# Fitting an antibody to exposed phenylalanines and backbone edges on a YlmC/YmxH protein

This site on a YlmC/YmxH family sporulation protein from Bacillota posed a mixed chemical problem. A short, phenylalanine-rich helix and a neighboring aliphatic patch offered greasy surface, while the surrounding loops presented charges and backbone groups that are costly to bury without a partner. None of these antibodies was made or assayed, so all structures and binding effects are predictions.

Target: MVKISDMREKEVINIRDGSRIGVIDDVEVDLGKGIVTAIIIPAPGKVFSFFGKNQDLVIHWKDILKIGIDIILVDLKEVE

Starting Fv: VH: QITLKESGPTLVKPTQTLTLTCTFSGFSLNTPDFGASWIRQPPGKALEWLASIIFSVKKNYNPSLKSRLTVTKDTSKNQVVLTMTNMDPVDTATYYCARLDADGNAYWGQGTLVTVSS VL: DIQMTQSPSSLSTSVGDRVTITCRASQDIDDDLAWYQQKPGKAPKLLIYDADTLASGVASRFSGSGSGTDFTFTISSLQPEDVATYFCQQYDSIPPTFGQGTKLEIK

Folding the sequences together gives this model.
Amino acid sequence: MVKISDMREKEVINIRDGSRIGVIDDVEVDLGKGIVTAIIIPAPGKVFSFFGKNQDLVIHWKDILKIGIDIILVDLKEVE
Amino acid sequence: QITLKESGPTLVKPTQTLTLTCTFSGFSLNTPDFGASWIRQPPGKALEWLASIIFSVKKNYNPSLKSRLTVTKDTSKNQVVLTMTNMDPVDTATYYCARLDADGNAYWGQGTLVTVSS
Amino acid sequence: DIQMTQSPSSLSTSVGDRVTITCRASQDIDDDLAWYQQKPGKAPKLLIYDADTLASGVASRFSGSGSGTDFTFTISSLQPEDVATYFCQQYDSIPPTFGQGTKLEIK
């Protein structure tokens, strides 16, 4: 059993290039099935919206490779 | 002190591909709070937003130019790169890169004039 | 695309005068509007965002107001260093778009 608060302490790393993506703040839930479908990493600040709406990064569960003690490994291509 | 500097060709012929590089100093791109944008300004005209990249993977493009634009981040070189295909004389402009921070600041490069002509 | 129309296109006033510049959006943009200052040969400088919020380190003589489609930028008392072009930018929808600018000069 993993709590969302435990996941907020873990850094998300993209395996494709080793880049540090950030730390999650929220999740998406399918209410009909009662399952988590995605994790959400917030944009760093308001000014990022000056050049595009919806700057938060949504990482779908299928792209999460491993949830370790300190790190969440993901496999991300370019997104919009 | 954070600085950004645009570099690349100043003269490009029609149909060629433009590649511009924004080099960051005083700030590492190996950080989760990274964001950068490319904006251009034709002489005597309004600014036009081109593209943004955040999280290394989340990219936004001006829909009118999307088929011609690619933005990438090269963390090892501390650079953000813009590629724009099929250049035309109407693309003559000063090209800026800018970094956005979480505190509401925008750091702009000095700009580089790119002239597109035969 | 949302068009941003500024008025006037140029303005010449005296040091100490109150300066008012307006910006009209072609559709409702709530308060998703920024104001910039640009001096010749220089990159733009952000002055105001969210229509009325002063950016960090910006002098208090600069202010903004409005919501929806009609926005106003004000310099309460013009200083010699305020000679520049000023323009608005909306960020309510993609692509973010900019006004054509208002050139401010001193008589």

Numbering is sequential along each chain. Initially, both antibody chains enclosed target F50 and F51, CDR-H2 lay across the aliphatic patch, and light-chain aspartates paired with target K46 and K53.

## Heavy-chain L100I and light-chain S93N

Heavy-chain L100 in CDR-H3 touched target V47, F48 and F51, while light-chain S93 in CDR-L3 had no stable partner. The variant ranked level with the start and was dropped. The isoleucine contacted target F50 instead, and the asparagine grazed G52 and K53. One hydrophobic arrangement probably replaced a comparable one.

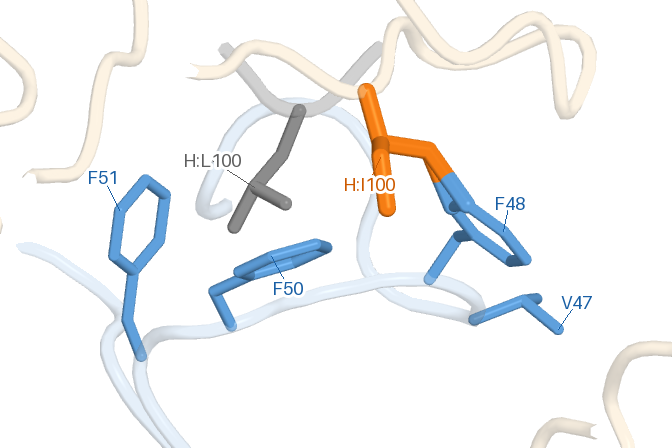
Heavy-chain L100I, old side chain gray and new one orange, with target V47, F48, F50 and F51 in blue. Throughout, dashed lines are the polar contacts of just the one model drawn; a bond that most other predictions lack is treated as absent in the text.

## Heavy-chain I54D/F55W

In CDR-H2, I54 rested on target F48 and Q55, and F55 covered target I21, I41 through P44, and L57. The calculation disfavored this pair. Tryptophan kept the same partners, but aspartate held none. Putting a charge beside an aromatic ring was the likelier cost, though the edits were not separated.

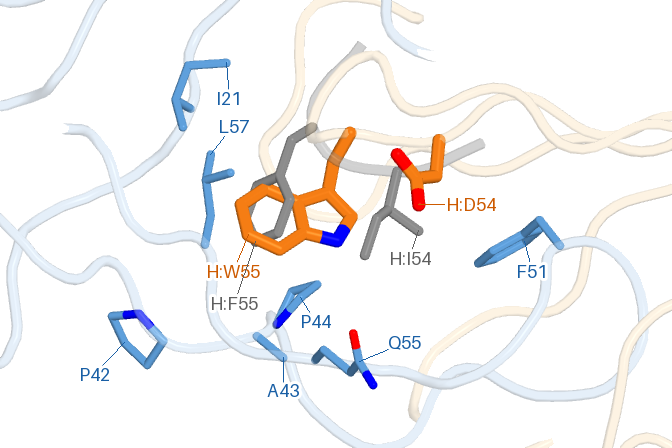
Heavy-chain I54D/F55W with target I21, P44, Q55 and L57.

## Heavy-chain V57K/D101W

V57 in CDR-H2 sat against target L57 and L76 and shared a backbone hydrogen bond with V79. D101 in CDR-H3 skimmed target V47 and F48. This variant ranked far worse. The complex could not be modelled reliably, so there were no contacts to explain the result.

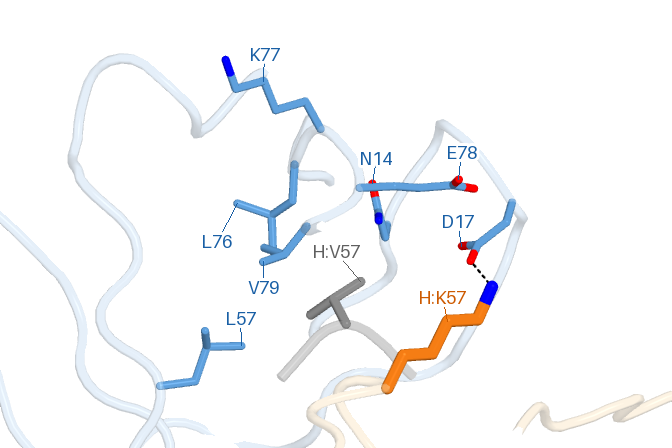
Heavy-chain V57K with target L57, L76 and V79.

## Heavy-chain V57L/L100F

These edits enlarged the valine facing target L57 and L76 and the leucine facing target V47, F48 and F51. They were predicted to destabilize the complex. The new leucine added target I21, while the phenylalanine traded F48 and F51 for S49 and F50. Either position may have lacked room for the extra bulk.

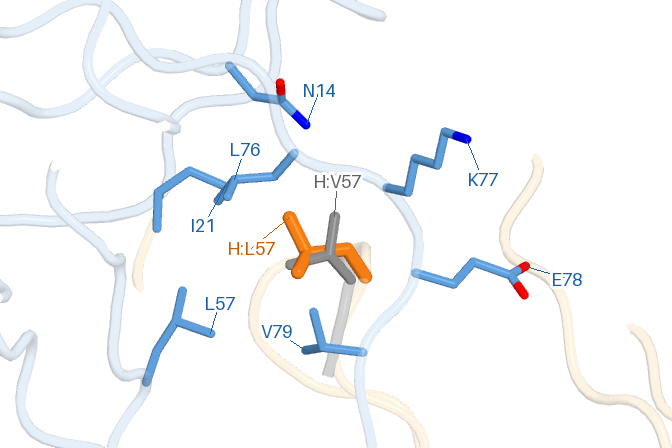
Heavy-chain V57L with target I21, L57 and L76.

## Heavy-chain F55V and light-chain D32Y

Heavy-chain F55 spanned the aliphatic patch, and light-chain D32 in CDR-L1 formed a salt bridge with target K53. Replacing them ranked worse. Valine reached only target I21, and tyrosine leaned on K46 with the bridge gone. Lost coverage and lost charge pairing could both have contributed.

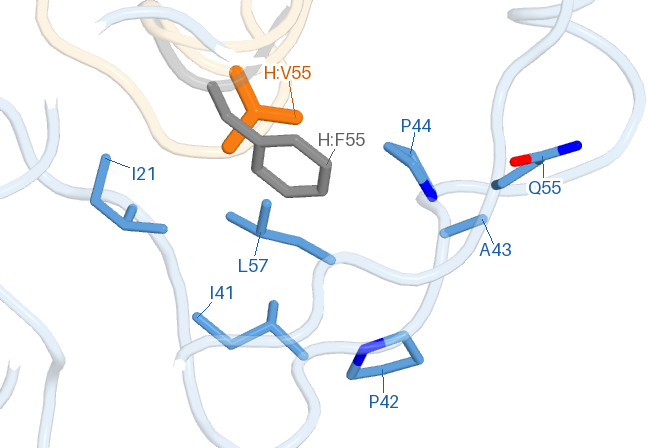
Heavy-chain F55V with target I21, I41, P44 and L57.

## Heavy-chain F55R/G104L

Here the ring over the aliphatic patch became arginine, and CDR-H3 G104, which brushed target V47, became leucine. The variant was disfavored. Arginine kept target I21 and hydrogen-bonded to the P42 backbone, while leucine only grazed K46. The polar bond apparently did not repay the lost nonpolar burial.

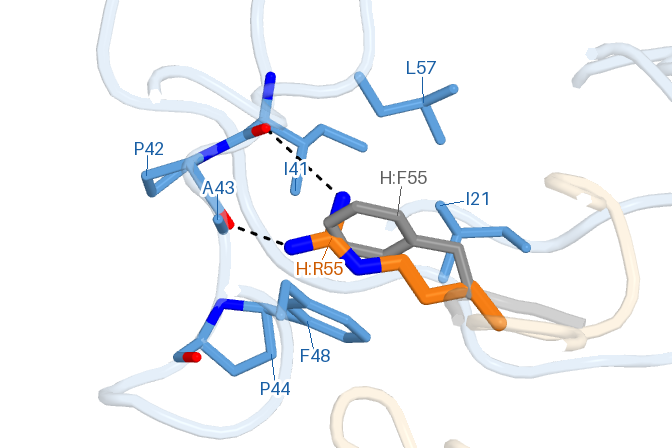
Heavy-chain F55R with target I21, I41, P42 and L57.

## Heavy-chain V57I and light-chain I94P

Heavy-chain V57 contacted target L57, L76 and V79, whereas light-chain I94 in CDR-L3 hardly reached target G52. The ranking was essentially unchanged, and neither edit was kept. Isoleucine preserved the valine's contacts and proline stayed peripheral, near target K53, which probably explains the tie.

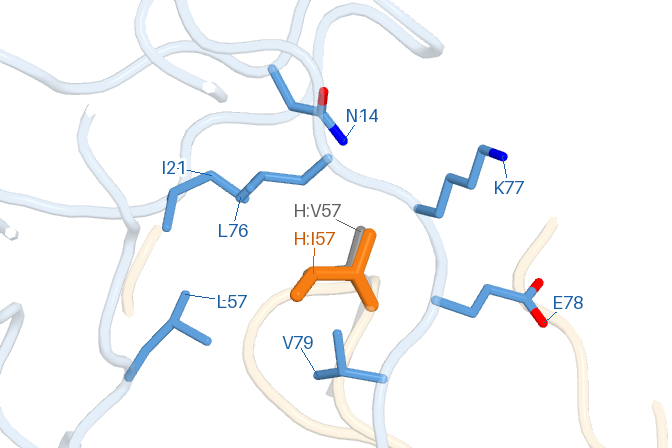
Heavy-chain V57I with target L57, L76 and V79.

## Heavy-chain D33I/A102K

D33 in CDR-H1 lay against target P44, and A102 in CDR-H3 lightly touched target P44, G45 and F48. This pair was neither favored nor disfavored, leaving the start as the best design so far. Isoleucine still met only target P44 and lysine found no lasting partner, suggesting that added hydrophobicity achieved little without added reach.

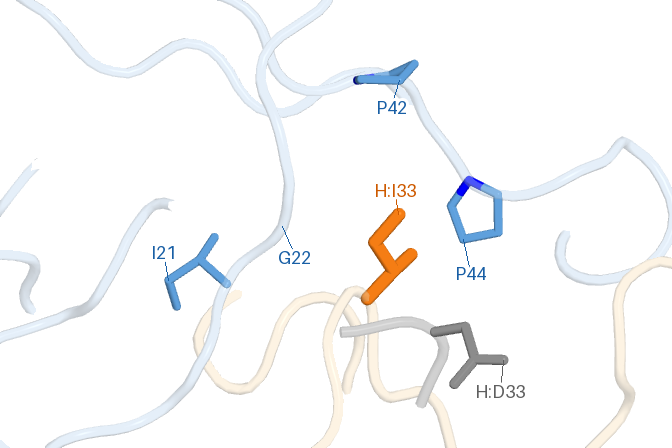
Heavy-chain D33I with target I21, G22, P42 and P44.

## Heavy-chain N30T/G35H

In CDR-H1, the N30 backbone hydrogen-bonded to target R20, and G35 scarcely met target F48. The variant ranked better and became the best design so far. Threonine bonded backbone to backbone with target R20 and settled against G18 and S19, while histidine contacted target F48 and F51. Heavy-chain W49 and S52 gained hydrogen bonds to the target F51 backbone, although some CDR-H2 contacts with target Q55 and V79 disappeared. Histidine plausibly filled space that glycine had left empty, but either edit could have supplied the gain.

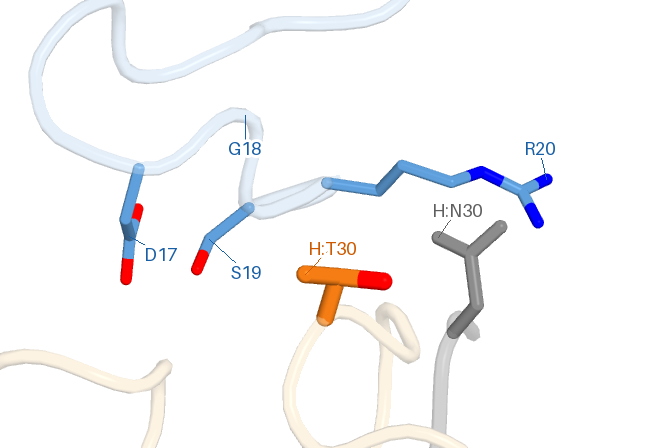
Heavy-chain N30T with target D17, G18, S19 and R20.

## Heavy-chain D33Y/L100V

In this background, D33 only grazed target F48, and L100 touched target F48, F50 and F51. The calculation favored the edits, and both were carried forward. Tyrosine lay against target G22 and I41, hydrogen-bonded to the V23 backbone and paired its own backbone with that of I21. Valine contacted target V47, F48 and F51. A ring tipped with a hydroxyl seemed well suited to this mix of greasy surface and exposed backbone, though valine's share was unresolved.

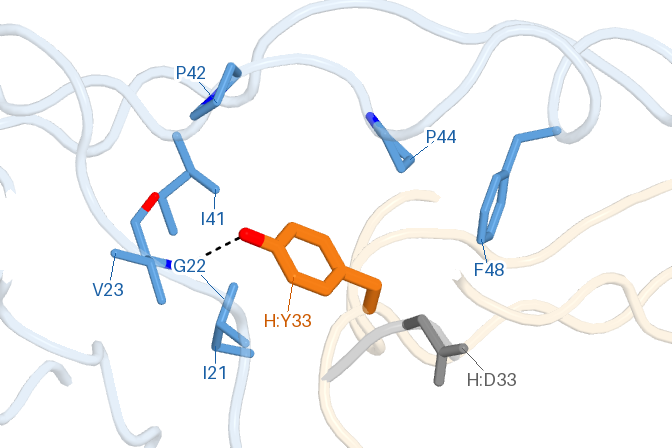
Heavy-chain D33Y with target I21, G22, V23 and I41.

## Heavy-chain Y33M and light-chain Y49R

Heavy-chain Y33 engaged target I21 through V23 and I41, while light-chain framework Y49 flanked target F50. The variant ranked worse than the best design so far. Methionine shifted to target P44 and a backbone bond with R20, and arginine retained F50. Losing the heavy-chain tyrosine's network probably hurt, as might a charge beside target F50.

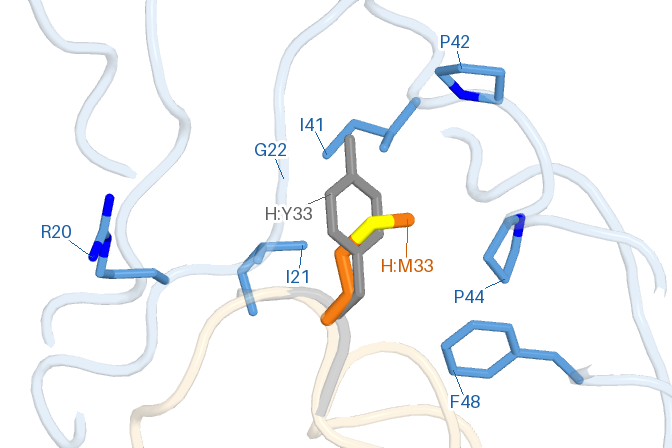
Heavy-chain Y33M with target R20, I21, I41 and P44.

## Heavy-chain F55Y and light-chain D31A

Heavy-chain F55 now covered target I21, I41, P44 and L57, and light-chain D31 in CDR-L1 paired with target K46. The edits were predicted to destabilize the complex. Tyrosine gained target D56 and a bond to the Q55 backbone but left I41, and alanine made no steady contact. The cost may have come from the shifted ring, the missing salt bridge, or both.

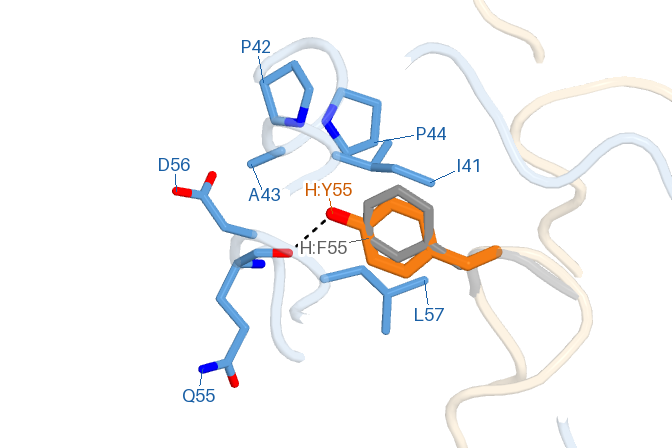
Heavy-chain F55Y with target I41, Q55, D56 and L57.

## Heavy-chain Y33Q/D101M

Y33 bridged the target's I21 to V23 loop and I41, while D101 just reached target F48. This combination was disfavored. Glutamine kept only the backbone bond to target I21, and methionine remained marginal beside V47 and F48. A flexible amide apparently could not stand in for the phenol ring.

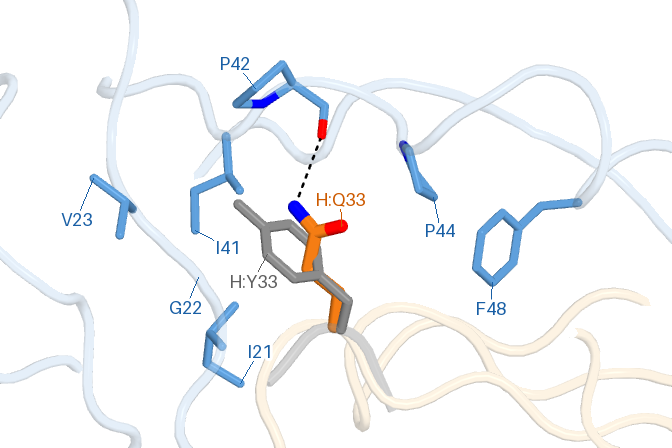
Heavy-chain Y33Q with target I21, G22, V23 and I41.

## Heavy-chain S56G/K58I

In CDR-H2, S56 hydrogen-bonded to target S19, and K58 touched target L57 and bonded to the E80 backbone. Predicted to stabilize the complex, these edits joined the best design so far. Both hydrogen bonds went, with glycine merely brushing target E78, but isoleucine nestled against Q55 and L57. Nearby, heavy-chain I54 gained target Q55 and heavy-chain F55 gained target A43 and F48, at the expense of target P44 and I21. Glycine's flexibility and isoleucine's nonpolar bulk may together have let the loop reseat.

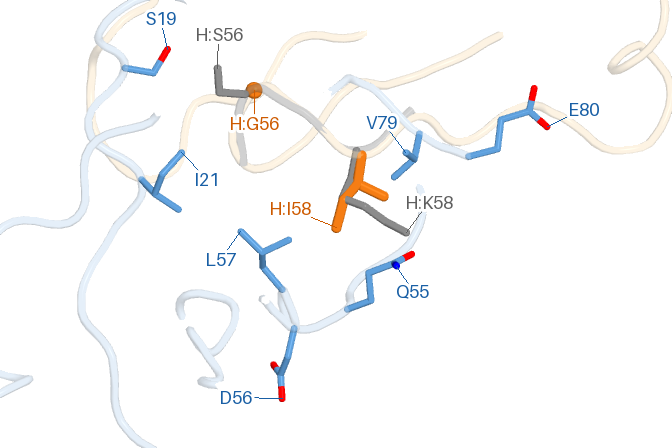
Heavy-chain S56G/K58I with target S19, Q55, L57 and E80.

## Heavy-chain N60R/D103F

N60 in CDR-H2 rested on target K53, and D103 in CDR-H3 skimmed target V47. The variant ranked far worse. Arginine only grazed target K53 and E80, phenylalanine found no stable partner, and heavy-chain I54 and F55 lost contacts with target Q55, F48 and D56. A long cation near target K53 may have unsettled the loop, though the contacts explained the size of the drop poorly.

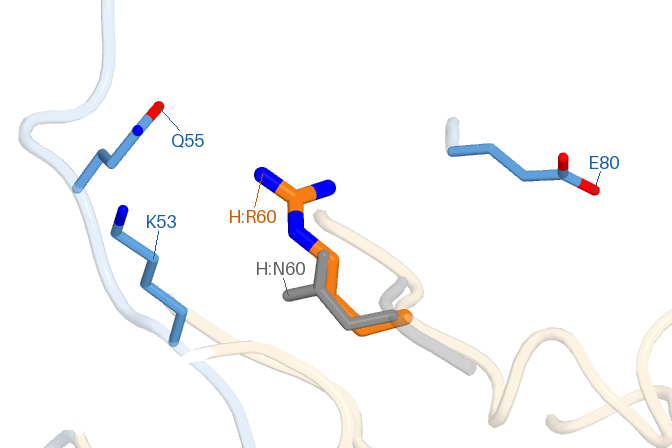
Heavy-chain N60R with target K53, Q55 and E80.

## Heavy-chain Y33D/I58K

These edits restored two starting residues. Y33 had engaged target I21 through V23, I41 and P44, and I58 had covered target Q55 and L57. The calculation strongly disfavored the reversal. Aspartate kept only target P44, and lysine lay against L57 and E80. This supported the joint value of the tyrosine and isoleucine without dividing the credit.

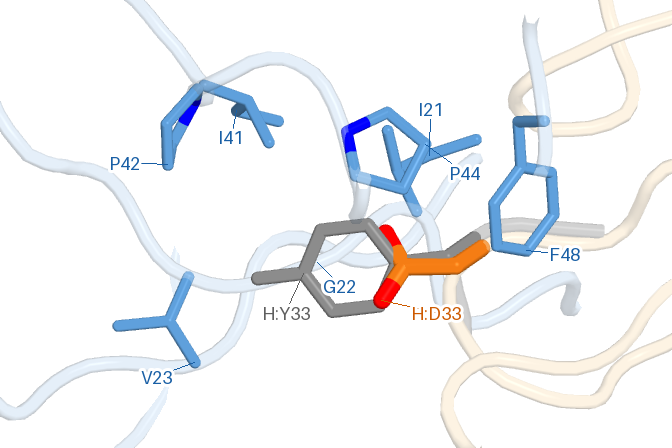
Heavy-chain Y33D with target I21, V23, I41 and P44.

## Heavy-chain S52Y and light-chain Y49W

Heavy-chain S52 in CDR-H2 sat at the fringe of target F51 through K53, and light-chain Y49 touched target F50. The larger residues ranked worse. Tyrosine contacted target G52 and K53 and tryptophan added V47, but heavy-chain H35 lost target F51 and heavy-chain I54 lost target F48 and Q55. The rings may have displaced more useful packing than they created.

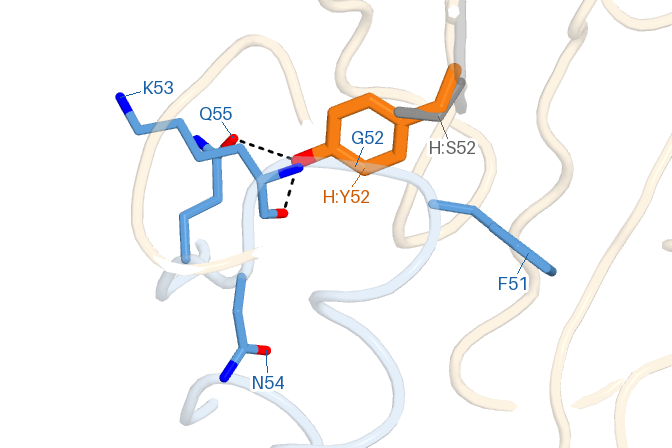
Heavy-chain S52Y with target F51, G52 and K53.

## Heavy-chain T30N/K59Y

T30 lay against target G18 and S19, while K59 in CDR-H2 ran along target E78 and V79, forming a salt bridge with the former. The pair was predicted to destabilize the complex greatly. Both positions kept their backbone bonds, but asparagine lost the threonine's packing, and tyrosine exchanged the bridge for a hydrogen bond and no longer leaned on target V79. Losses at either position could have been responsible.

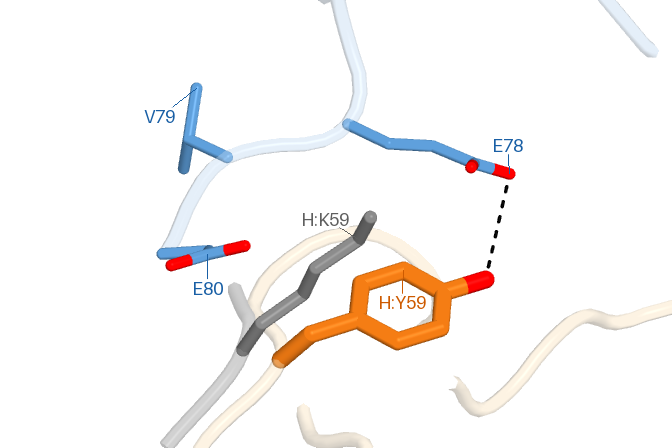
Heavy-chain K59Y with target E78, V79 and E80.

## The final design and what the predictions favor

The overall best design carried heavy-chain N30T/D33Y/G35H/S56G/K58I/L100V with an unchanged light chain. It ranked far better than the start, with a confidently modelled interface.

Final Fv: VH: QITLKESGPTLVKPTQTLTLTCTFSGFSLTTPYFHASWIRQPPGKALEWLASIIFGVIKNYNPSLKSRLTVTKDTSKNQVVLTMTNMDPVDTATYYCARVDADGNAYWGQGTLVTVSS VL: DIQMTQSPSSLSTSVGDRVTITCRASQDIDDDLAWYQQKPGKAPKLLIYDADTLASGVASRFSGSGSGTDFTFTISSLQPEDVATYFCQQYDSIPPTFGQGTKLEIK

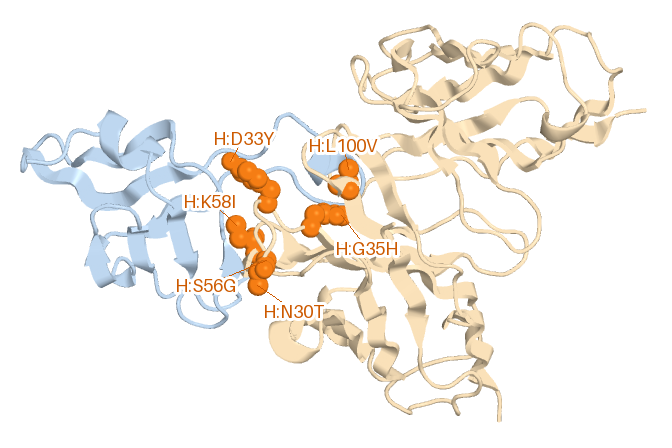
The final complex, target pale blue and antibody pale orange, with side chains that differ from the start as orange spheres.

Because the edits came in pairs, preferences at single positions remain inferences. Around the target's phenylalanines, the predictions favored a pocket of moderately sized heavy-chain H35 and V100, lined by heavy-chain W49 and light-chain Y49 and Y91. Along target G18 to V23, they favored heavy-chain T30 and Y33, combining packing with bonds to the backbone. Over target I41, Q55 and L57, they favored nonpolar heavy-chain I54, F55 and I58, with glycine at 56 and valine or isoleucine at 57. Complementary charges remained at the rim, with heavy-chain K59 and K66 facing target E78 and E80, and light-chain aspartates facing target K46.

The calculation disfavored variants that put charges into the hydrophobic positions of CDR-H2, replaced heavy-chain Y33 or F55, removed rim salt bridges, or added bulk at heavy-chain 52, 60 or 100.